The target is a NIPSNAP domain-containing protein: MIYELRIYTTIPGRMPNLLSRFENHTLKIWEKHGIKQVGFWNTLVGPDANDLTYMLAWESLADREKKWNAFFSDPEWVEARANSEKDGPINAKVSSSFLTPTKFSAIQ

The starting binder is a 116-residue nanobody (VHH): EVQLVESGGGLVQPGRSLTLSCAASGFTFSINDMGWYRQAPGKQRELVAAIGRHDTYYADSVKGRFTISRDNAKNSIYLQMNSLRPEDTALYYCAASILGTAEAYWGQGTQVTVSS

This is the structural model for those sequences.
């Protein structure tokens, strides 16, 4: 398995909008496209309190490219994203890293 | 109970300045994000400016004219509005979010009218 660590840094005060979009739209659309989430975390203590950290699991980089591109172009997602940002942008920054587990990781 | 009380709205001429204030209570003020939204008649509410612990955001329509600031000792934010234009006419809302949640809170709004 390959894991993708994603960090969304929101514009101040826009975390509720981000969390609502995930809960009400994004997670359901990901199920449609076979995108597997590992978890979502708010920042309790850290360098940027406006970070939402989450992790996805992929069979390969090719699996990620296929499924993510299908999700990102899905009309349902395009509409949900546009609606969620009609009163302004949500995210200031997005980062992504692809990781492989060590042999001693509980998650393989 | 979370309360947000806006003040400082009024009628001003184009090109003049106005300062809005928002006093907040009922939550931990120093770690929460706050912002100003506005809604003109018949239009959608829009984000104008936001302030976190170390960062700010401004909508393009107000950048360079408006300045948001915060005073954690007074649990308050301010919006300094310079070079006001008729299109800035709106009901201005203070908003707060509780860090790490989907919770957002709104004040009642203060009216700003820019007219000759």
């Amino acid at each position: 398995m390959i894991y993708e660590l994603r960090i969304y840094t929101t514009i101040p005060g826009r975390m509720p909008n981000l969390l609502s979009r995930f809960e009400n739209h994004t997670l359901k659309i990901w199920e449609k496209h076979g995108i597997k989430q590992v978890g979502f975390w708010n920042t309790l203590v850290g360098p940027d309190a406006n970070d939402l950290t989450y992790m996805l699991a992929w069979e390969s980089l090719a699996d990620r490219e296929k499924k993510w591109n299908a999700f990102f172009s899905d009309p349902e997602w395009v509409e949900a994203r546009a609606n969620s940002e009609k009163d302004g942008p949500i995210n200031a920054k997005v980062s992504s890293s692809f990781l492989t587990p060590t042999k001693f990781s509980a998650i393989q | 109970e979370v309360q947000l009380v806006e003040s400082g709205g009024g009628l001003v001429q184009p090109g003049r300045s106005l300062t809005l204030s928002c006093a907040a209570s009922g939550f931990t003020f120093s770690i929460n994000d706050m912002g100003w939204y506005r809604q003109a008649p018949g239009k959608q509410r829009e984000l104008v400016a936001a302030i976190g612990r170390h960062d700010t955001y401004y909508a393009d329509s107000v950048k360079g004219r408006f300045t948001i600031s915060r005073d954690n000792a007074k649990n308050s934010i301010y919006l300094q509005m310079n070079s006001l234009r008729p299109e800035d006419t709106a009901l201005y809302y203070c908003a707060a979010s509780i860090l790490g949640t989907a919770e957002a809170y709104w004040g009642q709004g203060t009216q700003v009218t820019v007219s000759s």

Residues are numbered sequentially along each chain, not by an antibody scheme. All structures and outcomes here come from computation, and none has been measured.

The site centres on the target's Ile11, Pro12 and Gly13, a loop leading into a helix that carries Arg14, Met15, Pro16, Asn17 and Leu19. The target's Asn42, Thr43, Leu44, Ala49 and Asn50 form one flank, and its Lys86, Asp87 and Pro89 another. The binder's CDR1 and CDR2 loops gather around Pro12, CDR3 meets the helix and Ala49, and the framework contacts Arg14, Lys86 and Asp87. Each design is compared with its parent, the best design so far.

The first design carries p.Ala102Trp in CDR3, where alanine rests against the target's Leu19. It scores about level with the parent. The indole ring also reaches Met15 and Pro16, but the extra contact brings no clear benefit, and alanine stays.

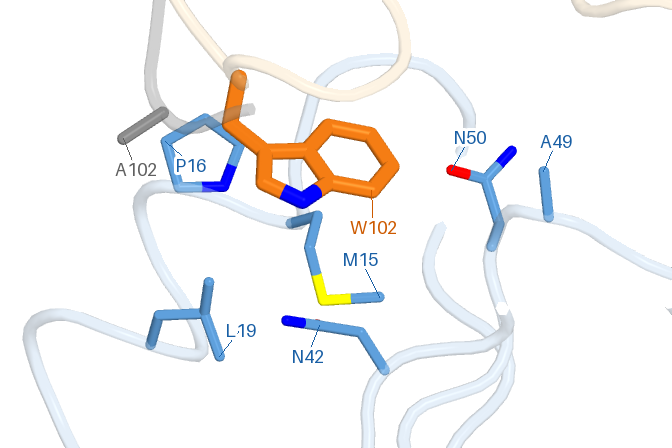
The p.Ala102Trp mutation, with the old side chain gray, the new one orange, and target residues including Met15, Pro16 and Leu19 blue. Each close-up shows one of several predicted models, with close polar atoms joined by dashes; only those that persist from model to model count as bonds in the text.

Next door, p.Thr101Arg replaces a threonine that only grazes the target's Pro16 and Leu19. The prediction is essentially unchanged. Arginine merely brushes Pro16, which suggests a peripheral position, and the mutation is not kept.

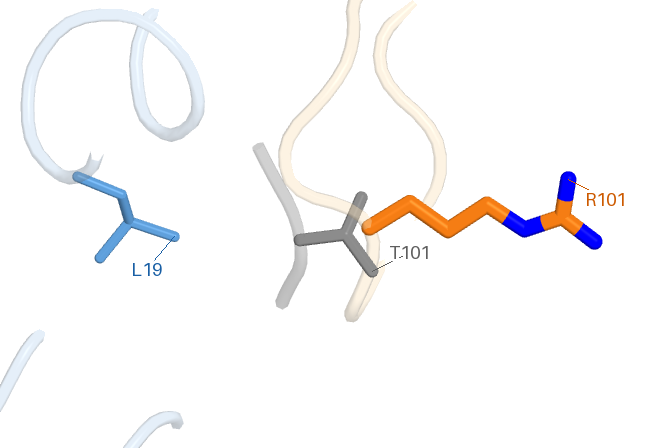
The p.Thr101Arg mutation beside the target's Leu19.

In CDR2, p.Gly52Arg adds a long, charged side chain where glycine lightly touches the target's Pro12. The predicted loss is large. No reliable pose emerges, so new contacts cannot be assigned, but there may be too little room for arginine this close to the target loop.

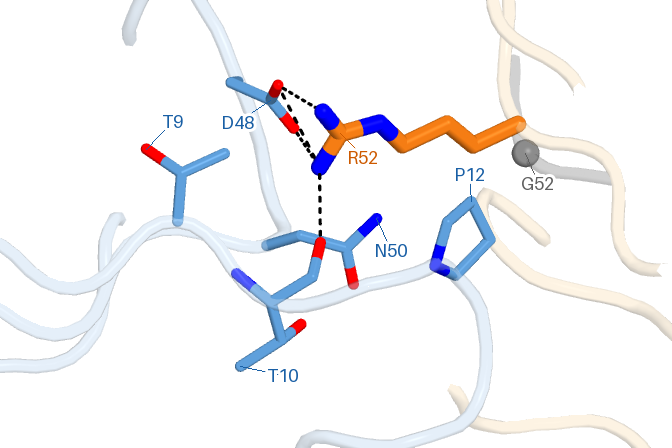
The p.Gly52Arg mutation near the target's Pro12, Asp48 and Asn50.

With p.Leu99Arg, the residue replaced is a CDR3 leucine lying against the target's Ala49. This design scores above the parent and takes its place. Arginine keeps the Ala49 contact and adds a hydrogen bond to the backbone of the target's Thr43. Its aliphatic stem probably stands in for leucine, while its guanidinium tip offers donors that leucine lacks.

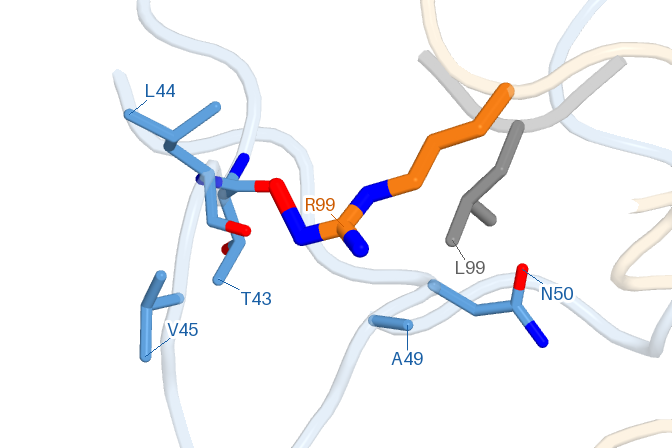
The p.Leu99Arg mutation with the target's Thr43, Leu44 and Ala49.

On the Arg99 parent, p.Thr101Val swaps a hydroxyl for a methyl on the residue skirting the target's Pro16 and Leu19. Neither gain nor loss is predicted, so threonine remains. Valine hardly meets Pro16, and although the binder's Ser97 picks up contact with the target's Gly13, position 101 again seems to contribute little.

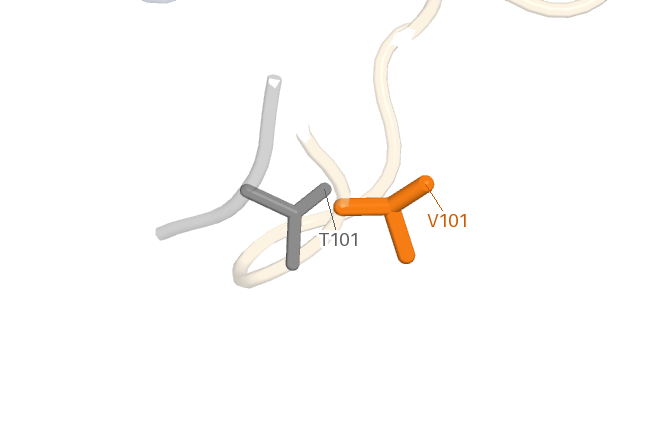
The p.Thr101Val mutation, with no target residue close enough to draw.

The mutation p.Asp55Lys reverses the charge of a CDR2 residue that sits against the target's Pro12. It scores far below the parent, and the complex cannot be modelled with confidence. Either the added length or the altered charge could be responsible.

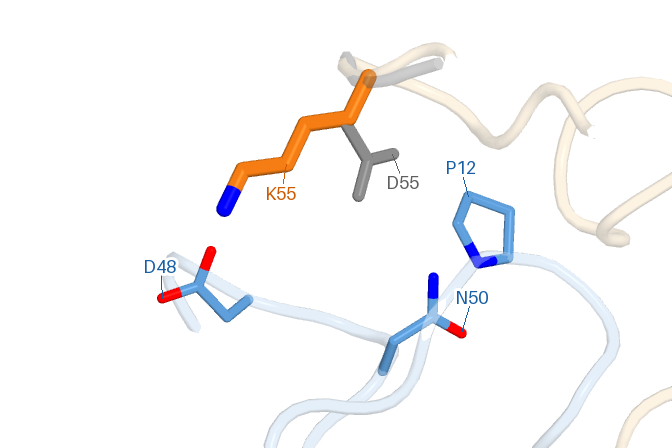
The p.Asp55Lys mutation, overlaid on the parent's pose near the target's Pro12, Asp48 and Asn50.

The next design applies p.Ala102Trp to the Arg99 parent, whose Ala102 makes only glancing contact with the target's Pro16 and Leu19. The result is a predicted gain, and the parent now carries Arg99 and Trp102. Tryptophan lies against the target's Met15, Leu19 and Asn42 and hydrogen-bonds to Asn42, while the binder's Ser97 gains contact with Gly13. An indole suits such a patch, offering a broad nonpolar face and an NH donor. The same mutation was neutral alongside Leu99, so Arg99 may help position CDR3 where the ring can reach Asn42. A mutation's value can depend on its neighbours.

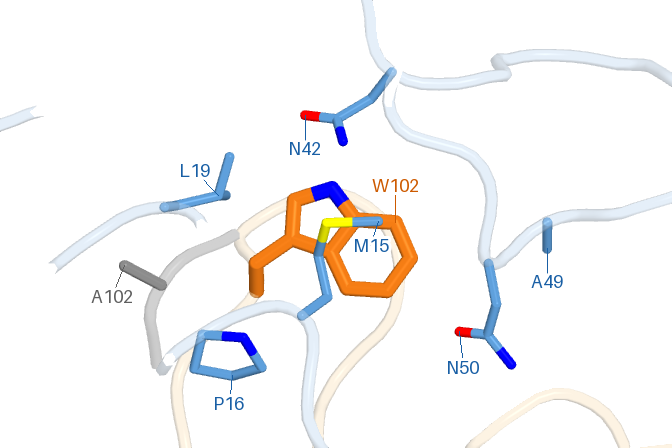
The p.Ala102Trp mutation among the target's Met15, Leu19 and Asn42.

Back in CDR2, p.Ala50Leu enlarges a side chain that touches the target's Pro12. A large predicted loss follows, with no dependable pose. The likely reading is that a methyl group fits here and a branched leucine crowds the loop.

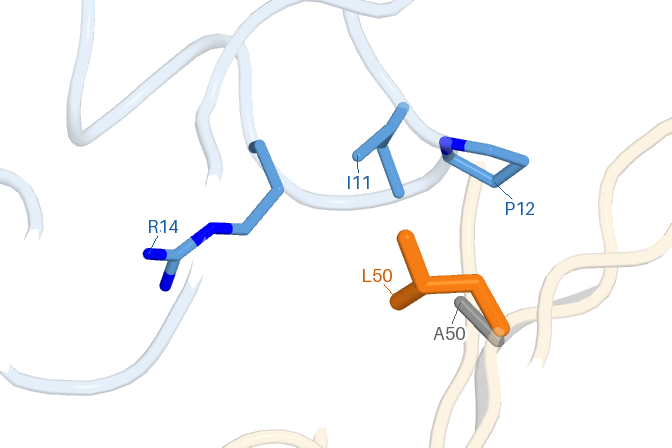
The p.Ala50Leu mutation, overlaid on the parent's pose near the target's Ile11, Pro12 and Arg14.

The mutation p.Tyr57Leu removes a CDR2 aromatic ring that spans the target's Ile11 and Pro89. This design falls far below the parent, and its placement is uncertain. Aromatic rings often stack well on proline, and leucine, though hydrophobic, probably lacks the reach and flat face to bridge these residues.

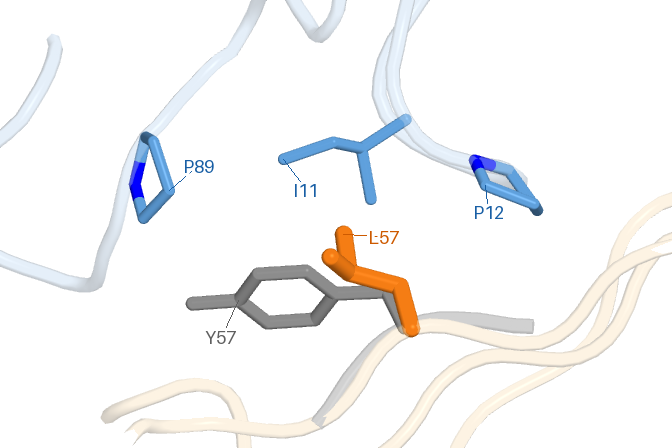
The p.Tyr57Leu mutation, overlaid on the parent's pose near the target's Ile11, Pro12 and Pro89.

With p.Asp55Trp, the aspartate against the target's Pro12 becomes a neutral aromatic residue. The predicted loss is large, and no convincing complex is modelled. Since lysine and tryptophan fare alike, positive charge alone cannot explain both results. Both add bulk and remove the carboxylate, and either change may matter.

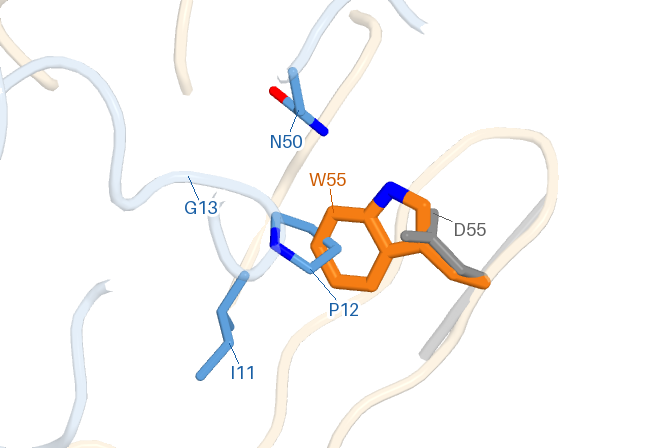
The p.Asp55Trp mutation, overlaid on the parent's pose near the target's Pro12, Gly13 and Asn50.

In CDR3, p.Trp102Ser replaces the ring that contacts the target's Met15, Leu19 and Asn42. The design scores far below the parent and has no trustworthy pose. Serine can form hydrogen bonds, but is presumably too short to reach Asn42 or cover the nonpolar patch.

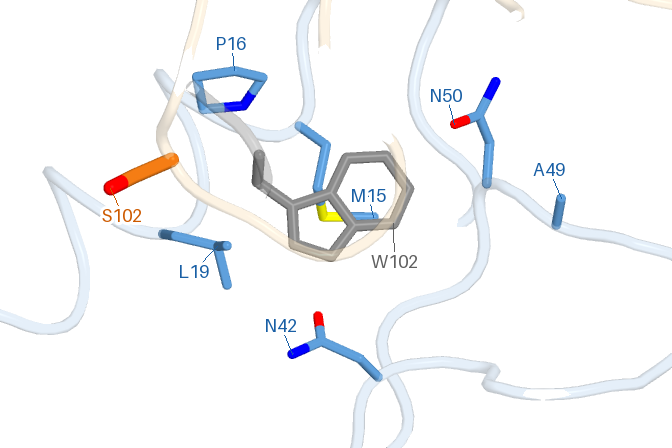
The p.Trp102Ser mutation with the target's Met15, Leu19 and Asn42.

The mutation p.Arg99Gly deletes a side chain that, in the current parent, rests on the target's Ala49 without the earlier Thr43 hydrogen bond. The outcome is a large predicted loss, with the pose unresolved. Lost packing may contribute, as may the flexibility that glycine adds to CDR3.

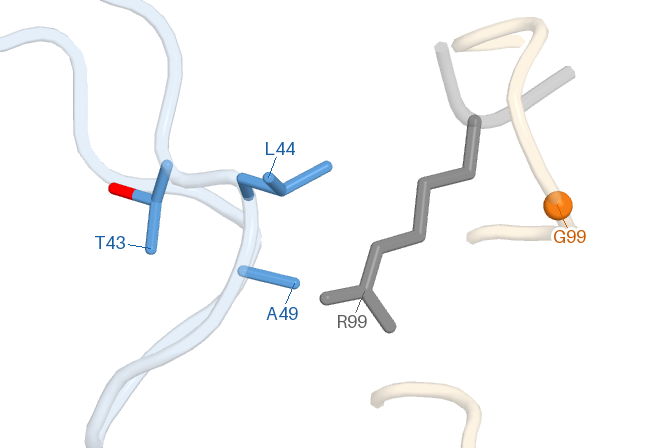
The p.Arg99Gly mutation beside the target's Thr43, Leu44 and Ala49.

In CDR1, p.Asp33Ala changes an aspartate that nestles against the target's Pro12 and Gly13 and hydrogen-bonds to the Gly13 backbone and to Asn50. It scores far below the parent, without a reliable pose. Alanine's side chain cannot accept hydrogen bonds, which plausibly accounts for the loss.

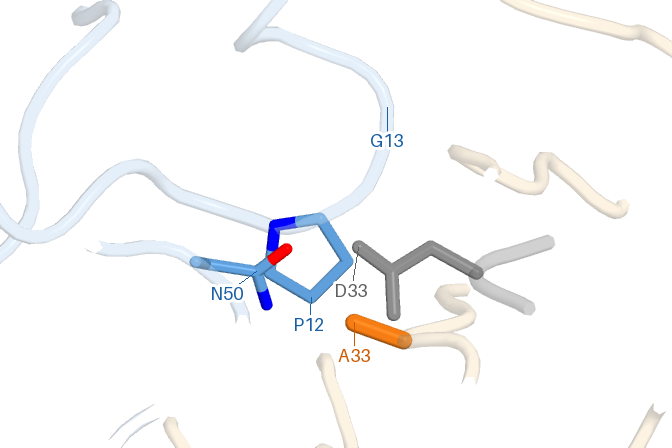
The p.Asp33Ala mutation with the target's Pro12, Gly13 and Asn50.

At the same position, p.Asp33Tyr puts a phenol in place of the carboxylate facing the target's Gly13 and Asn50. Here too the predicted loss is large and the pose uncertain. With smaller and larger replacements both disfavoured, the position appears to need a compact, well-placed hydrogen-bond acceptor.

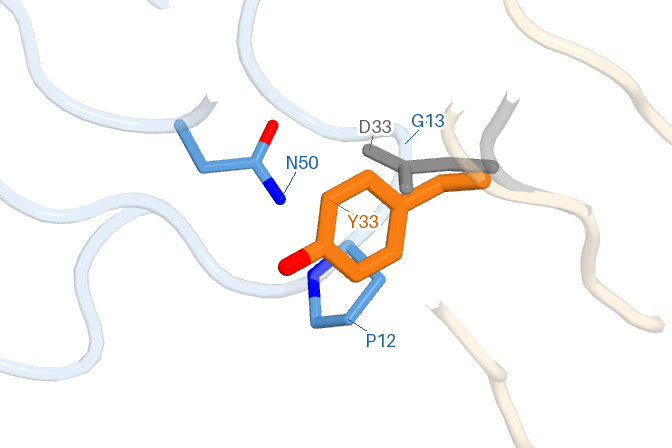
The p.Asp33Tyr mutation, overlaid on the parent's pose near the target's Pro12, Gly13 and Asn50.

Toward the end of CDR3, p.Ala104Gln lengthens a residue that just brushes the target's Pro16 in the parent. A gain is predicted, and Gln104 is carried forward with Arg99 and Trp102. Glutamine makes only faint contact with the target's Gly13, Pro16 and Asn17, so the contacts do not explain the improvement.

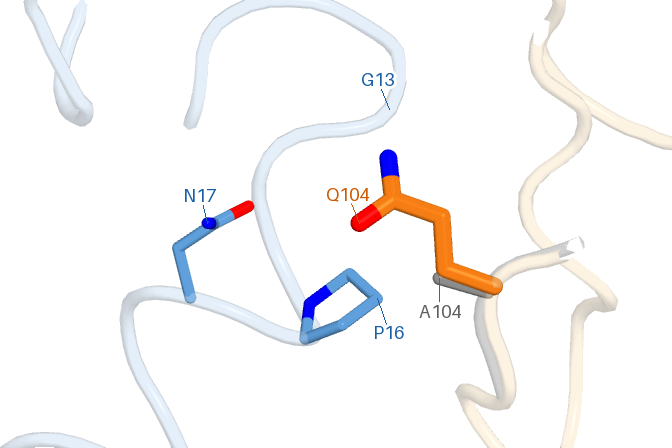
The p.Ala104Gln mutation near the target's Gly13, Pro16 and Asn17.

On this parent, p.Trp102Ser replaces a tryptophan that still covers the target's Met15 and Leu19 and hydrogen-bonds to Asn42. The design scores below the parent, a milder loss than this mutation caused before. Serine only skims the target's Pro16 and Leu19, while the binder's Ser97 gains a hydrogen bond to the Gly13 backbone. Gln104 may cushion the change, but tryptophan remains preferred.

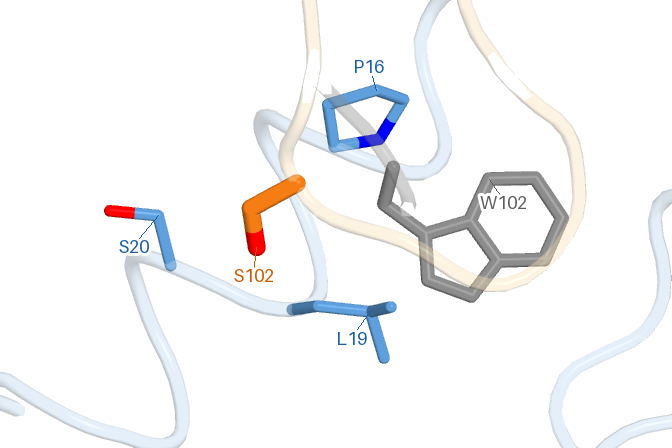
The p.Trp102Ser mutation near the target's Pro16, Leu19 and Ser20.

The best design overall is p.Leu99Arg + p.Ala102Trp + p.Ala104Gln, which scores far above the start and has a confidently modelled interface: EVQLVESGGGLVQPGRSLTLSCAASGFTFSINDMGWYRQAPGKQRELVAAIGRHDTYYADSVKGRFTISRDNAKNSIYLQMNSLRPEDTALYYCAASIRGTWEQYWGQGTQVTVSS

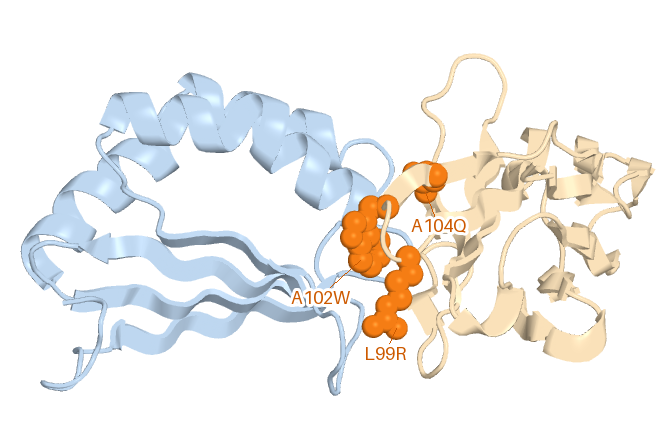
The final complex, with the target pale blue, the binder pale orange, and the side chains changed from the start as orange spheres.

The predictions favor a binder that fits closely around the target's Pro12 and Gly13. That means Asp33 to hydrogen-bond with Gly13 and Asn50, small residues at binder positions 50 and 52, the short Asp55, and an aromatic Tyr57 across Ile11 and Pro89. In the binder's framework, Tyr37 hydrogen-bonds to the target's Arg14, and Leu47 lies against Arg14 while pairing backbones with Asp87, though neither position was varied.

In CDR3, they favor a long Arg99, which in the final model rests on the target's Ala49 and hydrogen-bonds to the Leu44 backbone, together with a broad Trp102 over Met15, Leu19 and Asn42. Glutamine is preferred to alanine at 104 for unclear reasons, and position 101 is indifferent to the replacements tried. They disfavor added bulk at binder positions 50, 52 and 55, loss of the Asp33 carboxylate or the Tyr57 ring, and very small side chains at 99 and 102.